Biochemist: The target is a CBS domain-containing protein from a Saprospiraceae bacterium.

Target sequence: MNIILDRPIKSIMTENLMTVGKDIIMTEVAAIFNDYNFHHIPVLDEDNRPLGMISKSDFHQLQHHFTHLELPDANEQNQKFFGSLLASEIMVDDLVCLTVDDSISDAVDIFLKNKIHSILICKDDECVGIVTPYDIIKSLVEPALMSKQ

Starting minibinder: MELFFPDDLDDEEMREIAQELFREFQEKMAEVAEKESPDEAFEALQEHKRLLRKLREKAKTRRQRRMVKQILFKMFNVYFQFQEEEEERRKQ

Predicted structure:
Amino acid sequence: MNIILDRPIKSIMTENLMTVGKDIIMTEVAAIFNDYNFHHIPVLDEDNRPLGMISKSDFHQLQHHFTHLELPDANEQNQKFFGSLLASEIMVDDLVCLTVDDSISDAVDIFLKNKIHSILICKDDECVGIVTPYDIIKSLVEPALMSKQ
Amino acid sequence: MELFFPDDLDDEEMREIAQELFREFQEKMAEVAEKESPDEAFEALQEHKRLLRKLREKAKTRRQRRMVKQILFKMFNVYFQFQEEEEERRKQ
């Protein structure tokens, strides 16, 4: 029933993805999270197929530990720790994927039934986008905000 | 420490090996904590992560890969606790 929920997921997905390979070190992943305002970084293979995902919250749980240390060399220890980790070691590989032609309703159903924070969107087995609950909320509000102006 | 892992591990075998690697890491970290040696703590973490990576290479299913990741994070927590205890000692 909601006419907005019948629209294809591609109409609301985030397409400007920052992605990484499985063998990138977490120091580089940290730089991406620090330099950009991404909440999720998909981990892809060389054919752009999804292997996993690293959330900013999972990364912050690891980083948070080091930022509470008062040792003079805490930043150096943090860099050594992250430099010793691969993306493939940290990523969640229990992914939920949809295709570009699936509906927003399909994404809503998945979010309501699962405790996940994002869904990868694929076209021809390649990752082309990501959808979060925020993207769905934003799609519902933007037309109303525009009409008030 | 050179370990060979079979190619055809089932879930119970995978879990048992991963838990043994964790137990060995805990014993090593307890030994390191008595010596108050941060460099040996980092080295112990790297060696046991290397062994877990070799085990993960034998995983065939998402469930098996998840088991190994859970052990990796348990090792991180032990290592973090060591660092917190070192900080408390240095504050005294």
């Amino acid at each position: 029933m909601n006419i907005i929920l019948d629209r294809p997921i591609k109409s609301i997905m985030t397409e400007n993805l920052m992605t990484v390979g499985k063998d990138i070190i977490m120091t580089e992943v940290a730089a991406i999270f620090n330099d950009y305002n991404f909440h999720h970084i998909p981990v892809l293979d060389e054919d752009n197929r999804p292997l996993g995902m690293i959330s900013k919250s999972d990364f912050h749980q690891l980083q948070h530990h080091f930022t509470h240390l008062e040792l003079p060399d805490a930043n150096e220890q943090n860099q050594k720790f992250f430099g010793s980790l691969l993306a493939s070691e940290i990523m969640v590989d229990d992914l939920v994927c949809l295709t570009v032609d699936d509906s927003i309703s399909d994404a809503v159903d998945i979010f309501l039934k699962n405790k996940i924070h994002s869904i990868l969107i694929c076209k021809d087995d390649e990752c082309v986008g990501i959808v979060t609950p925020y993207d769905i909320i934003k799609s519902l509000v933007e037309p109303a905000l525009m009409s008030k102006q | 420490m050179e370990l060979f892992f079979p190619d055809d591990l089932d879930d119970e075998e995978m879990r048992e090996i991963a838990q043994e690697l964790f137990r060995e890491f805990q014993e090593k970290m307890a030994e390191v904590a008595e010596k108050e040696s941060p460099d040996e703590a980092f080295e112990a973490l790297q060696e046991h992560k290397r062994l877990l990576r070799k085990l993960r290479e034998k995983a065939k299913t998402r469930r098996q890969r998840r088991m190994v990741k859970q052990i990796l994070f348990k090792m991180f927590n032990v290592y973090f606790q060591f660092q917190e205890e070192e900080e408390e000692r240095r504050k005294q």

All structures and outcomes here are computed predictions about the interface, not measurements.

The first trial makes R53H in the binder's second helix and Y79D in its third. Arg53 forms a salt bridge with the target's Glu89, and Tyr79 rests against its Phe81. What happens?

Structural biologist: Predicted affinity decreases sharply. The model cannot place the variant reliably, so there are no new contacts to read. Losing a charge pair or putting a carboxylate beside a greasy ring could each be costly. We keep the starting design.

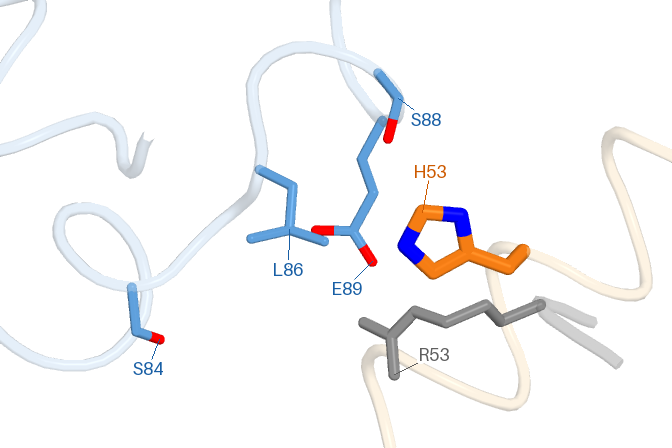
R53H near the target's Ser84, Leu86, Ser88 and Glu89, with the old side chain gray, the new one orange and target residues blue. Throughout, dashed lines are the polar contacts of just the one model drawn; the discussion ignores those that don't recur across predictions.

Biochemist: What about R65L and E84D, in the third helix? The binder's Arg65 pairs with the target's Asp93, and its Glu84 hydrogen-bonds to the target's His65.

Structural biologist: The pair is predicted to be harmless but brings no gain, so it is not kept. Leu65 only grazes Asp93, and Asp84 hardly reaches His65 or Leu69. Both original contacts seem dispensable.

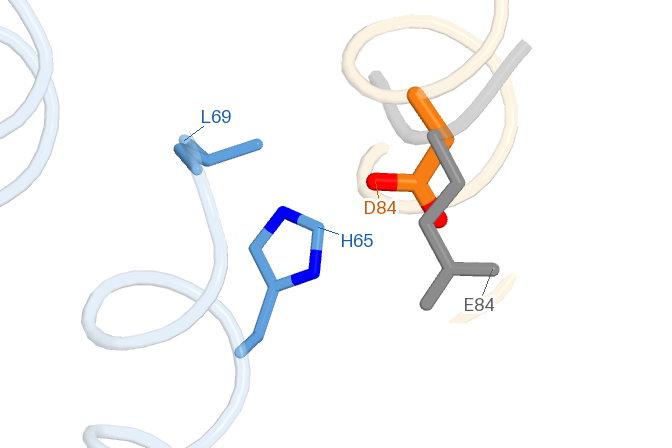
E84D beside the target's His65 and Leu69.

Biochemist: In the same helix, R62Q comes with K69L. Arg62 engages the target's Asp94 and the backbone of Asp93. Lys69 hydrogen-bonds to the backbone of its Ile90 and Met91.

Structural biologist: This variant is far less likely to bind, by the model, and is dropped. Its position on the target is uncertain. Both edits remove positive charge near an acidic patch, and leucine's side chain cannot hydrogen-bond, but either edit could be responsible.

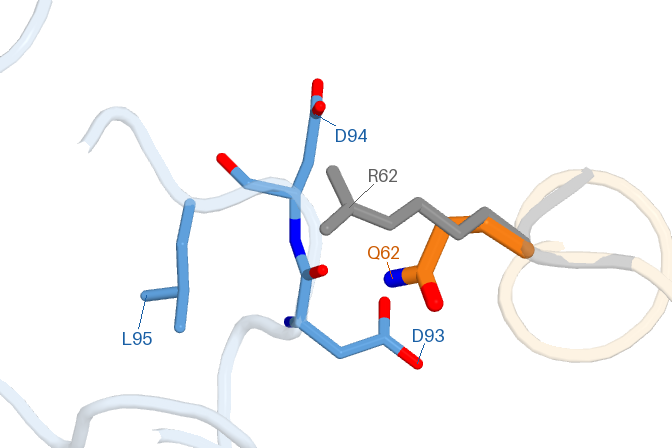
R62Q, laid onto the earlier design's pose, near the target's Asp93, Asp94 and Leu95.

Biochemist: And K69R alone, at that lysine touching Ile90 and Met91?

Structural biologist: It is expected to enhance affinity, and it joins the working design. Arg69 keeps the backbone hydrogen bonds and adds a salt bridge to the target's Asp58. Its long, forked side chain probably lets it serve both sites.

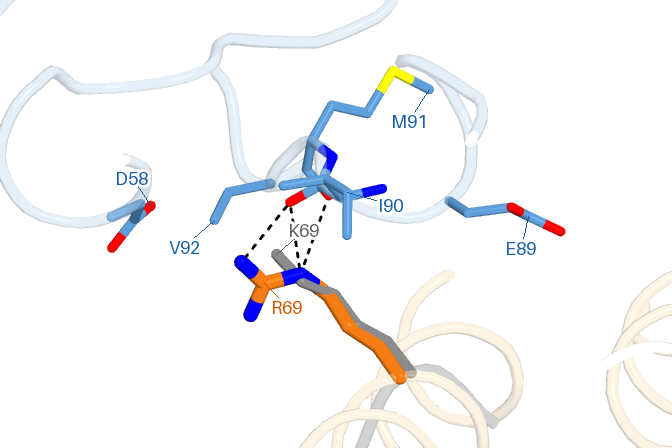
K69R among the target's Asp58, Glu89, Ile90, Met91 and Val92.

Biochemist: F76N changes a third-helix ring that nestles among the target's Leu62, Phe81, Leu85 and Ile90. How does it fare?

Structural biologist: It is predicted to impair binding severely, so Phe76 stays. Of those partners, Asn76 retains only Phe81. A small polar side chain likely leaves this hydrophobic pocket underfilled.

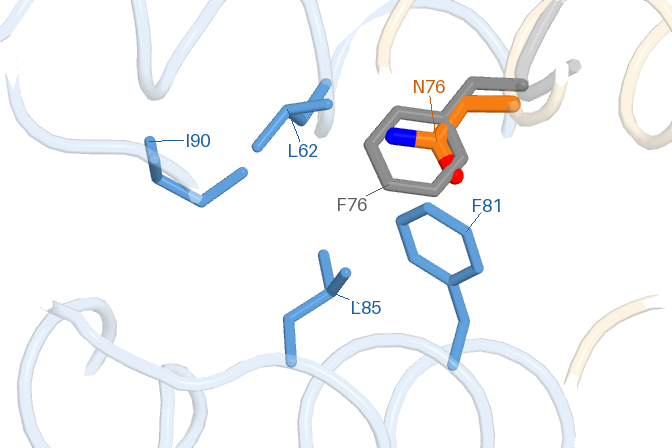
F76N facing the target's Leu62, Phe81, Leu85 and Ile90.

Biochemist: Suppose F76I goes into that pocket, together with Y79I. In the working design, Tyr79 only brushes the target's Gln77 and Phe81.

Structural biologist: Predicted affinity decreases, and neither edit is kept. Ile76 touches Leu62, Phe81 and Leu85 but misses Ile90, while Ile79 makes no lasting contact. Being hydrophobic may not be enough without the ring's reach, though the two effects can't be separated.

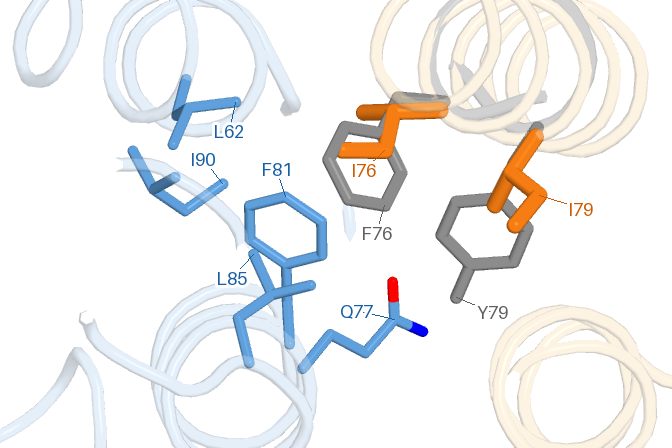
F76I and Y79I with the target's Leu62, Gln77, Phe81, Leu85 and Ile90.

Biochemist: Next are R69G and R90V, both in the third helix. Arg69 holds the target's Asp58 and nearby backbone, and Arg90 lies against its Leu71.

Structural biologist: Together they are predicted to be very harmful, with no dependable placement on the target, and we discard them. Glycine removes the side chain behind Arg69's contacts and tends to loosen helices. That is a plausible cause, but valine may contribute.

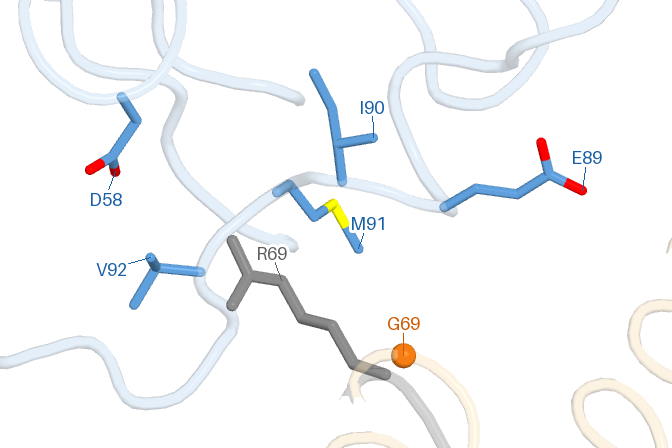
R69G near the target's Asp58, Glu89, Ile90, Met91 and Val92.

Biochemist: What does Y79R do by itself, given the tyrosine's light contact with Gln77 and Phe81?

Structural biologist: It is expected to reduce affinity, so Tyr79 remains. Arg79 finds a hydrogen bond to the target's Asn78, but the binder's Phe76 loses Ile90, and its Gln46 and Lys49 lose hydrogen bonds to Ser84. The tyrosine may help seat the helices more than its own contacts suggest.

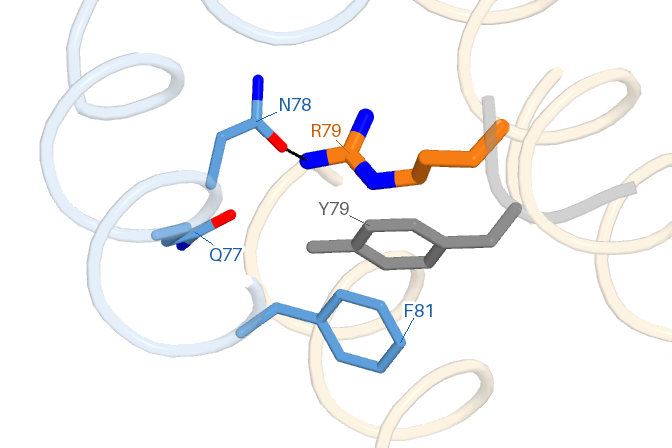
Y79R beside the target's Gln77, Asn78 and Phe81.

Biochemist: And R90H alone, where the arginine leans on the target's Leu71?

Structural biologist: Predicted affinity is essentially unchanged, as is the working design. His90 touches both Leu71 and Pro72, so this spot at the helix's end apparently doesn't require arginine.

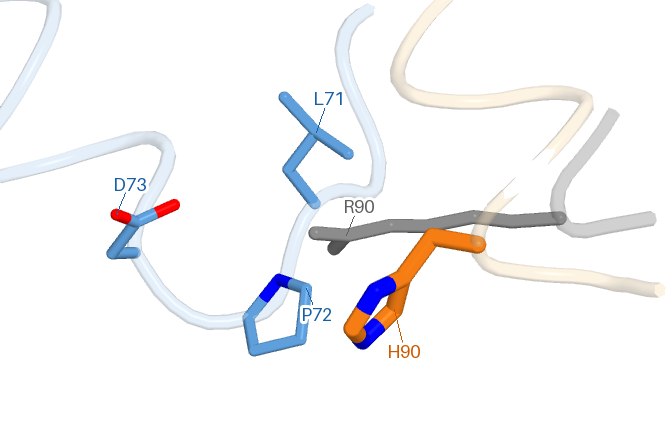
R90H near the target's Leu71, Pro72 and Asp73.

Biochemist: Now F42Q with Y79M. Phe42, in the second helix, sits against the target's Lys80, and Tyr79 still skims Gln77 and Phe81.

Structural biologist: The model makes this variant much less likely to bind, and it is set aside. Gln42 still touches Lys80, while Met79 has no stable partner. Losing both aromatic rings may matter, but the contacts don't explain so large a drop.

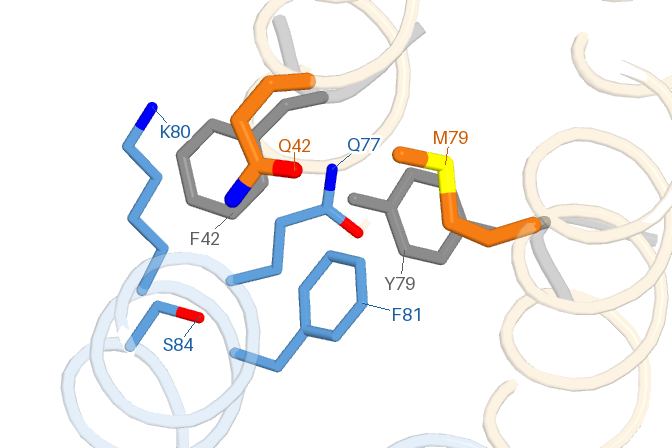
F42Q and Y79M with the target's Gln77, Lys80, Phe81 and Ser84.

Biochemist: How about R65H and F76Y? The binder's Arg65 pairs with Asp93, and its Phe76 occupies the hydrophobic pocket.

Structural biologist: They are expected to reduce affinity greatly and are not carried forward. No trustworthy complex emerges. Since Arg65 was replaced earlier without net cost, I suspect tyrosine's hydroxyl suits the pocket poorly, though this trial doesn't isolate it.

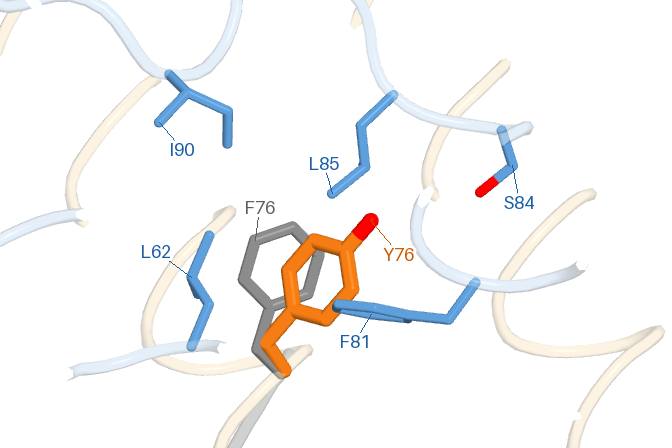
F76Y, laid onto the earlier design's pose, among the target's Leu62, Phe81, Ser84, Leu85 and Ile90.

Biochemist: Then R62H. In the working design, Arg62 simply rests against the target's Asp93.

Structural biologist: This is predicted to be helpful, and we keep it. His62 hydrogen-bonds to both the side chain and backbone of Asp93 and also touches Asp94. The compact ring may fit this loop better than a long, flexible arginine.

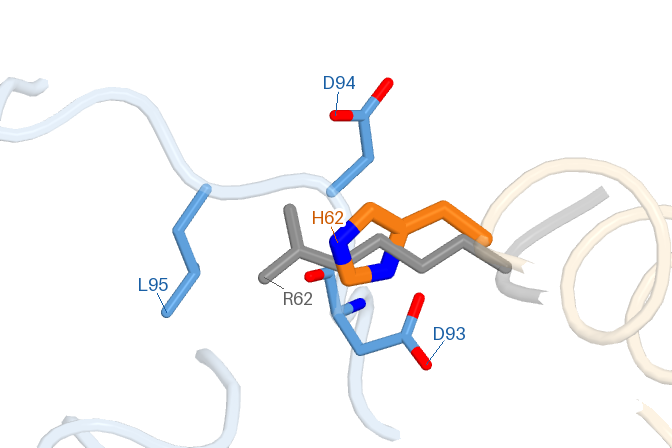
R62H beside the target's Asp93, Asp94 and Leu95.

Biochemist: Further along that helix come Q83L and E87A. Gln83 hydrogen-bonds to the target's His65 and Gln77 and touches Leu69. Glu87 lies along Leu69, Glu70 and Leu71, bonding to Glu70's backbone but close to its negative charge.

Structural biologist: Predicted affinity increases, and both enter the working design. Leu83 meets Leu69, Ala87 fits against Glu70 and Leu71, and the binder's Tyr79 gains a hydrogen bond to Gln77. Less repulsion and a better hydrophobic match may outweigh the lost bonds, though neither edit can take the credit alone.

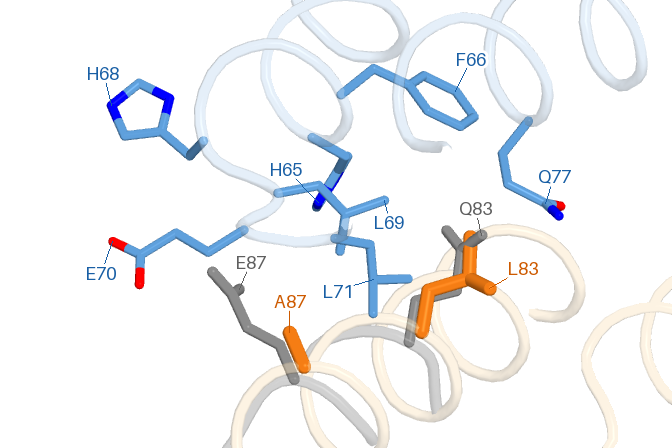
Q83L and E87A with the target's His65, Leu69, Glu70, Leu71 and Gln77.

Biochemist: In the second helix, what about P38V and K49H? Pro38 scarcely meets the target's Gln77. Lys49 touches its Leu85, pairs with Glu89 and bonds to Ser84's backbone.

Structural biologist: The pair is predicted to improve binding and is adopted. Val38 settles against Gln77, and His49 contacts Leu85 and hydrogen-bonds to Glu89. The binder's Arg53 picks up Ser84's backbone and Leu86. Closer packing at either site could explain the gain.

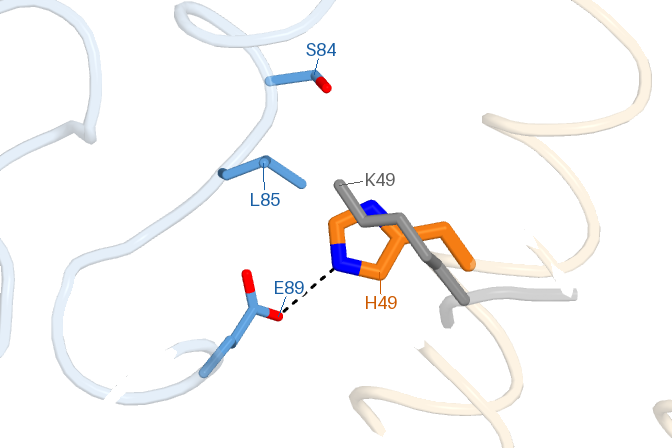
K49H near the target's Ser84, Leu85 and Glu89.

Biochemist: And F76A with K91R? Phe76 fills the pocket, while Lys91, in the binder's tail, forms a salt bridge with the target's Glu70.

Structural biologist: That is predicted to be harmful, so we keep neither. Arg91 preserves the salt bridge, but Ala76 reaches only Phe81. The emptied pocket is the likelier cause.

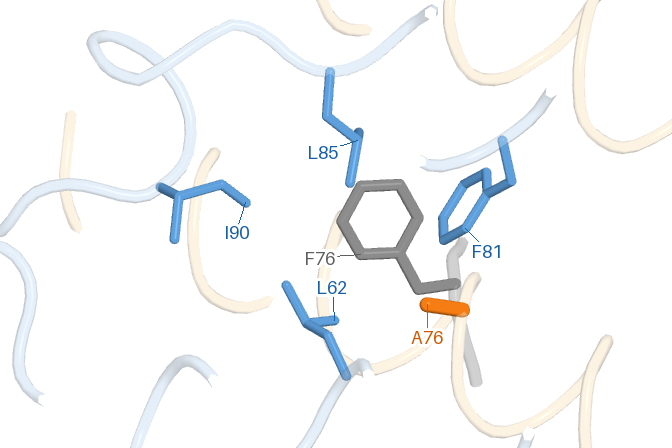
F76A facing the target's Leu62, Phe81, Leu85 and Ile90.

Biochemist: Which design comes out best overall?

Structural biologist: The one carrying P38V, K49H, R62H, K69R, Q83L and E87A. Its predicted affinity is far higher than at the start, and the model is confident about its interface.

Final sequence: MELFFPDDLDDEEMREIAQELFREFQEKMAEVAEKESVDEAFEALQEHHRLLRKLREKAKTHRQRRMVRQILFKMFNVYFQFLEEEAERRKQ

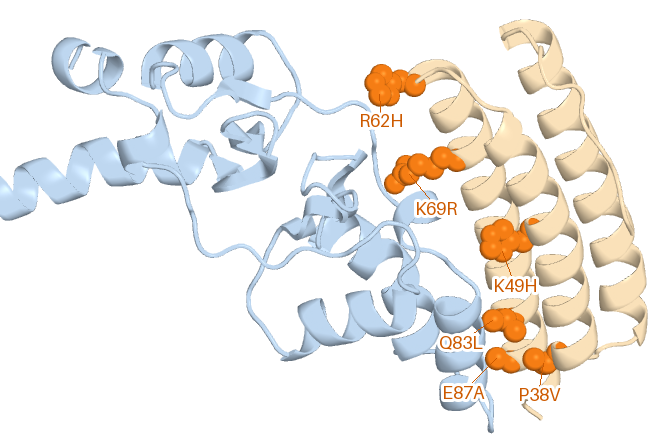
The whole final complex, with the target pale blue, the binder pale orange and side chains that differ from the start as orange spheres.

Biochemist: So what does this target want from a binder?

Structural biologist: The predictions favor phenylalanine at binder position 76, in the pocket formed by the target's Leu62, Phe81, Leu85 and Ile90, with tyrosine at 79. The binder's Phe73 and Phe80 also cover this hydrophobic patch, though they were never varied.

Around that core, they favor arginine at 69 for the target's Asp58 and nearby backbone, and histidine at 62 for its Asp93. As pairs, they favor Leu83 and Ala87 along the target's Leu69 to Leu71 loop, and Val38 and His49 facing its Gln77 and Glu89. Binder positions 65, 84 and 90 appear more tolerant.

They argue against smaller or more polar residues at 76, replacing Tyr79, stripping the hydrogen-bonding side chain from 69, and probably placing negative charge beside the target's Glu70.